Researcher: How does a small helical binder hold a surface where greasy side chains, which favor burial, sit among charges, which favor water? The target is an SMI1/KNR4 family protein.

Target sequence: MNALDMFLEPHSEPGVTEEEFRDFEAAYGVVLPEDMKEFYRKQNGGFFREGREYFIDDDEYALPLAEFHGLTRTFHPHILTIEHMLKWQRADGFLPRHLVPFCSDQSGDSYFIEAGGGSNHWVYYIFHEEYDEFLNSFLEHPEDCRAAKSFTDFLEKIHTR

Starting 73-residue minibinder: MHGMPFLMIAAANKILQEMRKRGIIDFEITYEQAEKLIPYIDEFVEKINKDEEAREELLEELKEKVEEVVKNN

Here is the predicted structure of the unmutated complex.
Amino acid sequence: MNALDMFLEPHSEPGVTEEEFRDFEAAYGVVLPEDMKEFYRKQNGGFFREGREYFIDDDEYALPLAEFHGLTRTFHPHILTIEHMLKWQRADGFLPRHLVPFCSDQSGDSYFIEAGGGSNHWVYYIFHEEYDEFLNSFLEHPEDCRAAKSFTDFLEKIHTR
Amino acid sequence: MHGMPFLMIAAANKILQEMRKRGIIDFEITYEQAEKLIPYIDEFVEKINKDEEAREELLEELKEKVEEVVKNN
Repeated sequence: MNALDMFLEPHSEPGVTEEEFRDFEAAYGVVLPEDMKEFYRKQNGGFFREGREYFIDDDEYALPLAEFHGLTRTFHPHILTIEHMLKWQRADGFLPRHLVPFCSDQSGDSYFIEAGGGSNHWVYYIFHEEYDEFLNSFLEHPEDCRAAKSFTDFLEKIHTR
Repeated sequence: MHGMPFLMIAAANKILQEMRKRGIIDFEITYEQAEKLIPYIDEFVEKINKDEEAREELLEELKEKVEEVVKNN
């Protein structure tokens, strides 16, 4: 199945350009994984399709995914971009600077991807009820928060019920 | 769903806790009050990203909005 089939029309029509990637990476000192860029070249984020629920976790109480956030562009004031969320994350300084938020579930919890330029591109999930406790536990034991080993692995894990 | 990500709510709470620790405010903020402060914290976030050295000055500016929200809620 083409990964784009999971999404409603993007909240931004054109995919991300190479100039936009370069400007973002330079502005924030990150290196987005190439497989993430391959996806974002085709579609600048998007809402998951209505009428079907998409999940990463098999837990019966898990909430479905809501959206991949656009990188820096949106036409709607209530649609947040990766850039907007990253600015907030960095204003507080509690998460490593190379973690980039890109996906939210319907509760508003976020998935983050390693964008530090190394070989690891782990995707982490941060659960809202554990934000204060999670930040400490994450810094000491980040492996317990891993949802996927890469952006591609994350896409392959998305399923319906 | 276009709700506020909990990442941002958590960051807002940490910034407000910092203001208390620095003595800029001396009261606690409810979750509901913090939500009403999101637009003003967003302005703070934009400014601090442009000038990180202005943090204390910007927190004093934010104080006025915090006090206004607490007074009205």

Modeller: All structures and binding effects here are computed estimates, untested by experiment. Each candidate mutates the best binder so far, the template, and is compared with it.

Researcher: Binder I48, in helix 2, rests against target A91. Quick sanity check on I48->M: predicted gain, loss, or wash?

Modeller: A predicted loss. Methionine only grazes A91, and the binder shifts. Branched isoleucine probably fits more snugly.

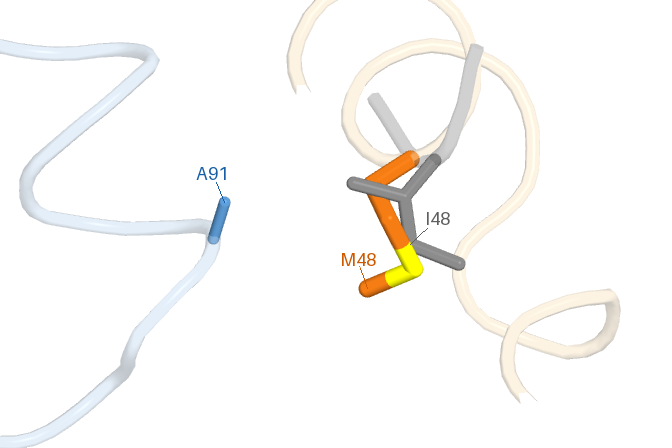
I48->M beside target A91, with the old side chain gray, the new one orange and the target blue. In every panel, a dashed line is a polar contact in that particular model; the description keeps to bonds found in a majority of the models.

Researcher: Binder M8, in helix 1, touches target L80 and W88. Would one anticipate weaker binding with M8->F?

Modeller: Yes, much weaker binding is anticipated, with no reliable placement. A rigid ring may not fit where methionine can bend.

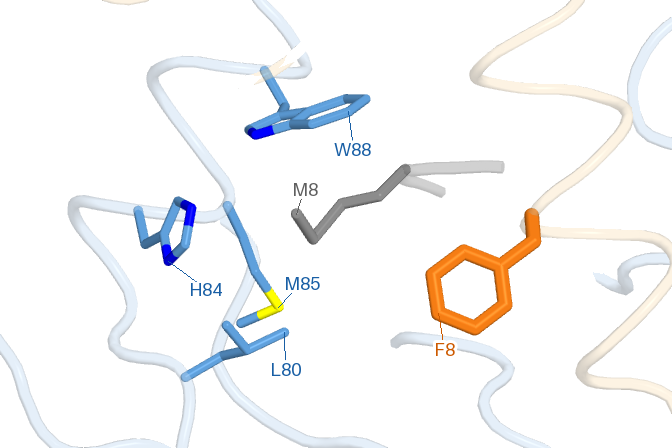
M8->F overlaid on the template's pose, near target L80, M85 and W88.

Researcher: Binder N49, in helix 2, touches target K87 and hydrogen-bonds to its backbone. Is it true, as my colleague expects, that N49->E binds more poorly?

Modeller: Yes, far more poorly in the prediction, and the pose is uncertain. Glutamate's side chain cannot donate a hydrogen bond, which may explain it.

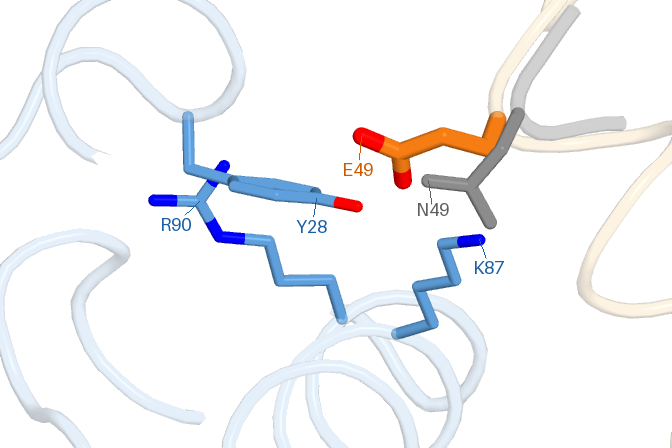
N49->E near target Y28, K87 and R90.

Researcher: Binder K14, in helix 1, touches target D92 and F94 and salt-bridges to D132. K14->W: gain, loss, or wash?

Modeller: A large predicted loss, without a convincing complex. Tryptophan likely suits this acidic patch poorly, being bulky and uncharged.

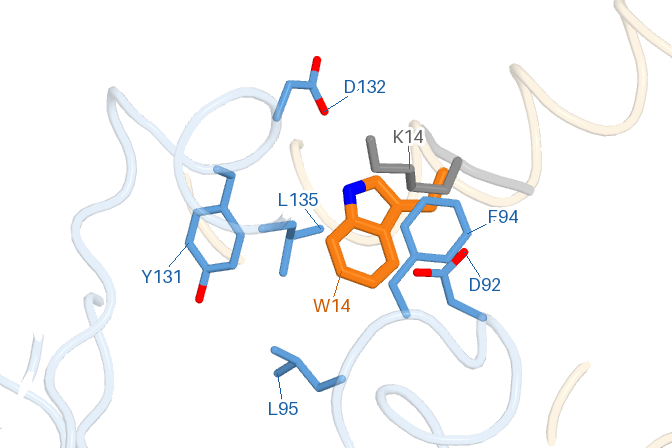
K14->W overlaid on the template's pose, near target D92, F94 and D132.

Researcher: M8->F/N49->Q alters the binder's contacts with target L80, W88 and K87. Would one anticipate weaker binding?

Modeller: Yes, far weaker binding is anticipated, and the placement is unreliable. M8->F does that alone, so glutamine's effect is unknown.

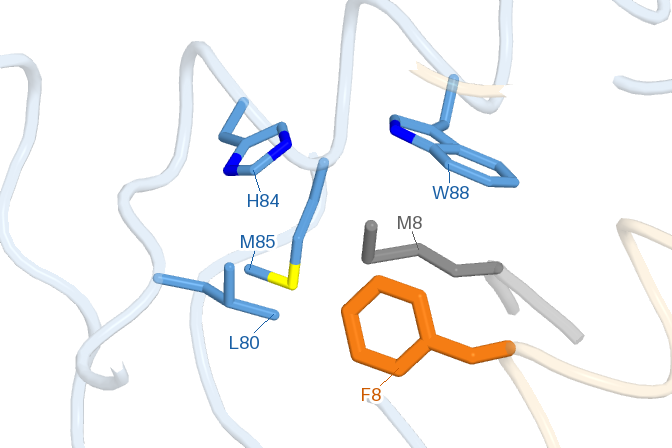
M8->F from this pair, overlaid on the template's pose near target L80 and W88.

Researcher: Binder L7, in helix 1, sits among target M85, Q89, P101 and F112. My colleague expects L7->F to bind more poorly. Is that true?

Modeller: No, it is predicted to bind far more strongly and becomes the template. Phenylalanine keeps those neighbors and reaches target S110 and Y131, probably filling a largely hydrophobic pocket more completely. Elsewhere, binder A12 and I15 gain contact with target W88 and D92 respectively, while binder P5 leaves target M85 and binder A11 leaves W88.

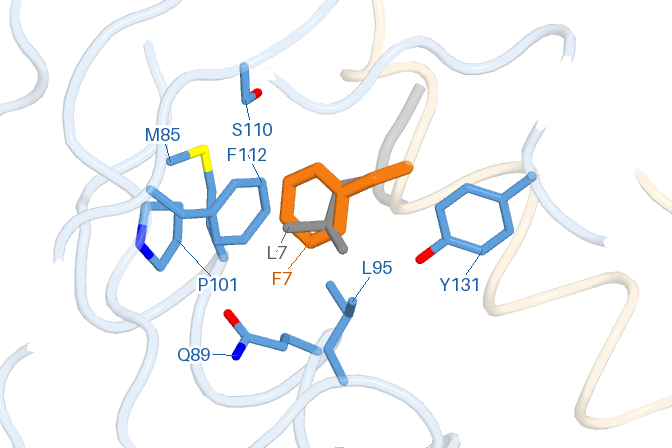
L7->F among target M85, Q89, P101, S110, F112 and Y131.

Researcher: In helix 1, binder A12 now touches target W88, while binder K14 meets target D92, F94 and D132. Quick check on A12->Y/K14->R: gain, loss, or wash?

Modeller: A predicted gain, so both join F7 in the template. Tyrosine stays against W88. Arginine still touches D92 and F94, moves the salt bridge from D132 to D92, and hydrogen-bonds to target Y131's backbone. Binder I15 and I38 lose their respective contacts with D92 and W88. A broader aromatic surface or arginine's extra hydrogen-bond donors could help, but neither mutation is isolated.

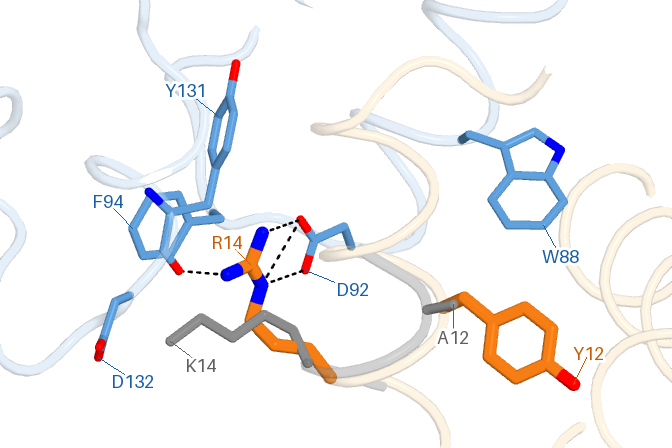
A12->Y/K14->R near target W88, D92, F94, Y131 and D132.

Researcher: Binder K21, in helix 1, grazes target E133, and binder R55, in helix 3, hydrogen-bonds to target A91's backbone. Would one anticipate weaker binding with K21->Y/R55->W?

Modeller: Yes, a steep drop is anticipated, with no dependable pose. Losing the backbone bond is a plausible cause, though either mutation could contribute.

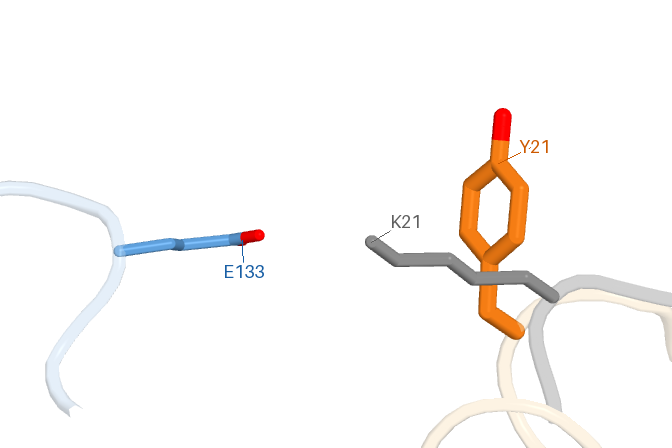
K21->Y overlaid on the template's pose, beside target E133.

Researcher: Binder F7 fills the pocket around target F112, and binder A11 touches target D92. Is my colleague right to expect poorer binding from F7->A/A11->R?

Modeller: Yes, predicted binding is far poorer. The binder sits differently, with A7 against target F47, and R11 against target H78 and L80, hydrogen-bonding to H78's backbone. Emptying the pocket, crowding position 11, or both may displace it.

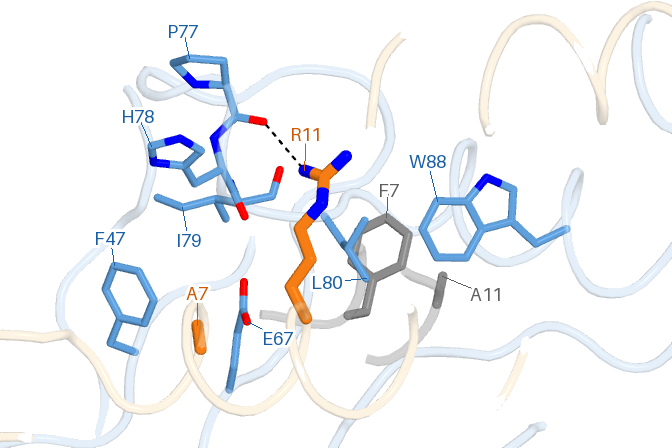
F7->A/A11->R near target F47, H78 and L80, with the old binder laid onto the new pose.

Researcher: Binder F6, in helix 1, touches target S107, G108, D109 and H128, with a backbone-to-backbone hydrogen bond to G108. F6->Y/F7->L changes it and its pocket-filling neighbor: gain, loss, or wash?

Modeller: A large predicted loss, leaving the docking uncertain. Restoring leucine presumably gives up the fuller pocket. The starting design docks with leucine, however, so tyrosine's hydroxyl may also interfere.

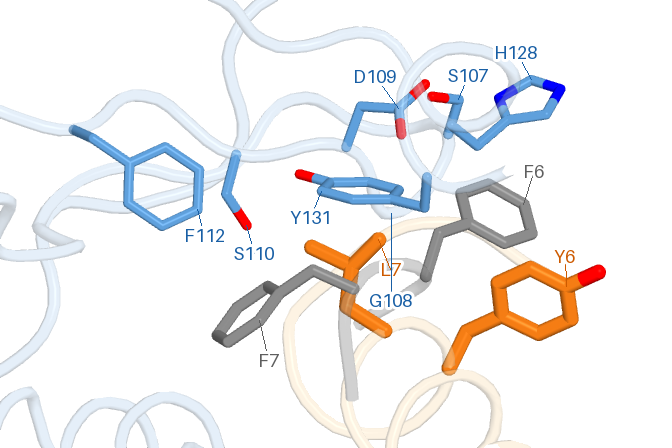
F6->Y/F7->L overlaid on the template's pose, near target G108, F112 and H128.

Researcher: Binder N49 and R55 hydrogen-bond to the target backbone at K87 and A91. Would one anticipate weaker binding with N49->D/R55->W?

Modeller: Yes, much weaker binding is anticipated, and no trustworthy arrangement emerges. Aspartate lacks asparagine's donor and tryptophan lacks arginine's flexible reach, so both bonds may break.

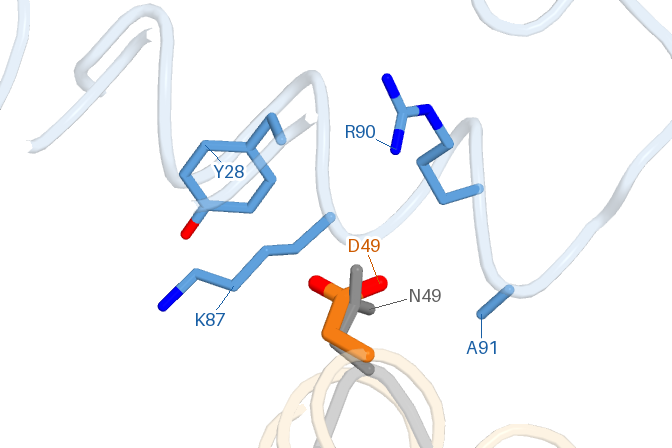
N49->D overlaid on the template's pose, near target K87 and A91.

Researcher: Binder P5, in the loop before helix 1, touches target L80, and binder F6 lies along target S107 to D109. Does P5->L/F6->N bind more poorly, as my colleague expects?

Modeller: Yes, far more poorly by prediction, with its position unresolved. Losing proline's rigidity or phenylalanine's broad face could loosen this segment.

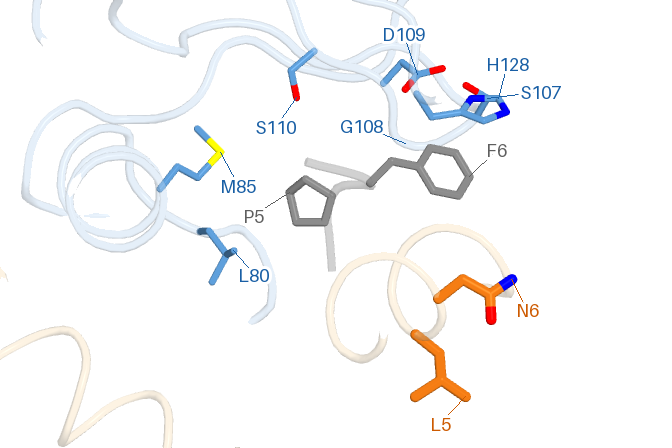
P5->L/F6->N overlaid on the template's pose, near target L80, G108 and H128.

Researcher: Binder D42, in helix 2, hydrogen-bonds to target H84 and W88. Sanity check on D42->S: gain, loss, or wash?

Modeller: A large predicted loss, with no clear docking. Serine is probably too short to bridge both rings as the carboxylate does.

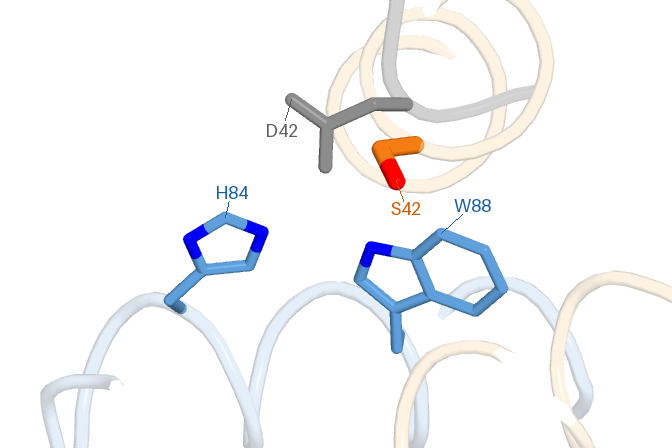
D42->S overlaid on the template's pose, beside target H84 and W88.

Researcher: P5->E/R55->Y replaces the binder's proline against target L80 and its arginine bonded to target A91. Would one anticipate weaker binding?

Modeller: Yes, far weaker binding is anticipated, and the complex is poorly defined. Charge beside a greasy leucine, a lost backbone bond, or both may be responsible.

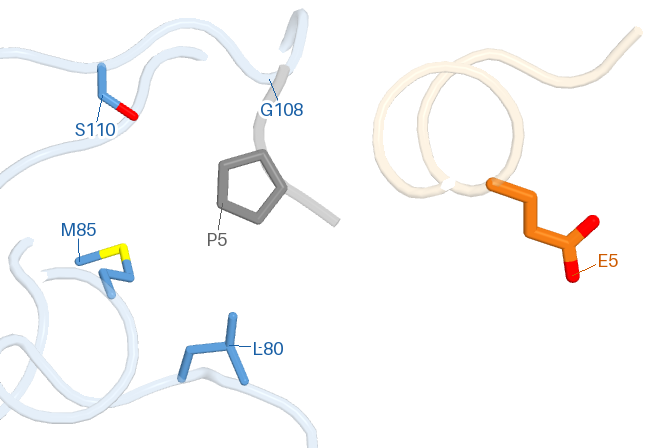
P5->E overlaid on the template's pose, near target L80 and M85.

Researcher: Binder E46, in helix 2, and E52, in the following loop, salt-bridge to target K87 and R97 respectively. My colleague expects poorer binding from E46->S/E52->F. Is that so?

Modeller: Yes, modelled binding falls sharply, with no reliable pose. Removing both negative charges likely costs those bridges, though their separate worth is unknown.

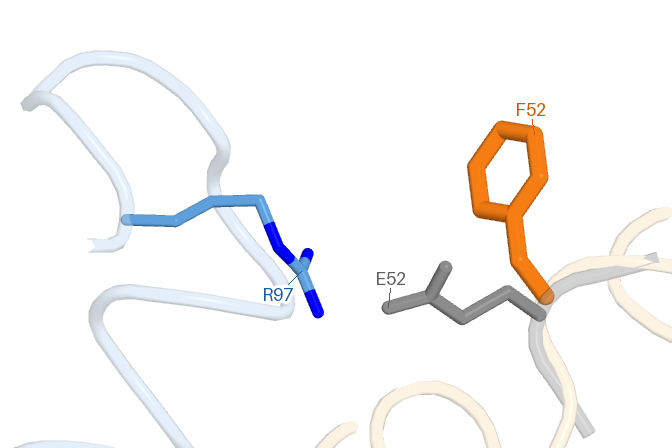
E52->F overlaid on the template's pose, beside target R97.

Researcher: Binder F7 occupies the pocket, and V45, in helix 2, touches target K87, W88 and A91. F7->H/V45->L: gain, loss, or wash?

Modeller: A large predicted loss. The binder relocates, putting H7 against target F47 and its L45 against target L80. Histidine may be too polar for the pocket, or leucine too bulky at 45.

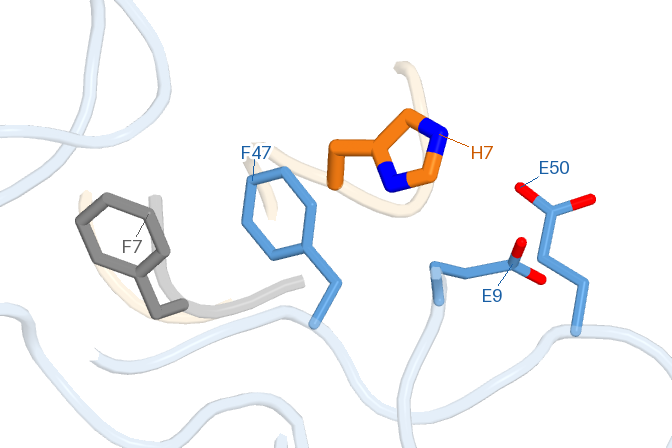
F7->H near target E9, F47 and E50, with the old binder laid onto the new pose.

Researcher: Which design comes out best overall?

Modeller: The one carrying L7->F/A12->Y/K14->R, predicted to bind far better than the start, with a confidently modelled interface.

Final sequence: MHGMPFFMIAAYNRILQEMRKRGIIDFEITYEQAEKLIPYIDEFVEKINKDEEAREELLEELKEKVEEVVKNN

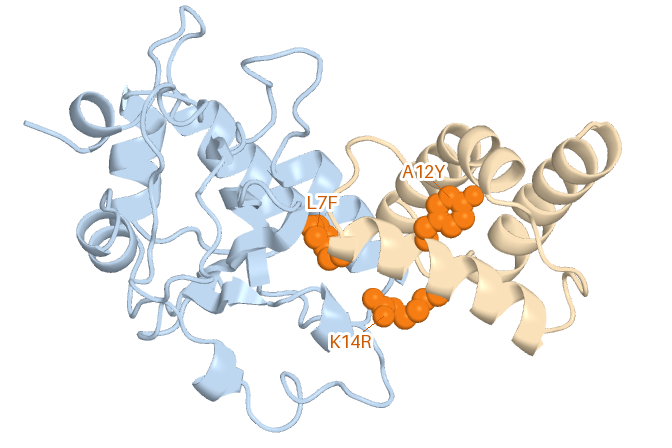
The final complex, with the target pale blue, the binder pale orange and the side chains that differ from the start as orange spheres.

Researcher: What does this target want from a binder?

Modeller: On helix 1, the predictions favor phenylalanine at 7 to fill the pocket and flexible methionine at 8. They also favor, as a pair, tyrosine at 12 against target W88 and arginine at 14 beside target D92. On helix 2, they favor aspartate at 42 and asparagine at 49 for hydrogen bonds, and isoleucine at 48. Binder P5, F6, A11, V45, E46, E52 and R55 look worth keeping, though that evidence comes only from paired mutations.

The predictions argue against shrinking the pocket residue, replacing hydrogen-bond or charge partners with groups that cannot do their job, and adding rings indiscriminately: aromatic bulk appears to pay only where the target offers room and a nonpolar surface.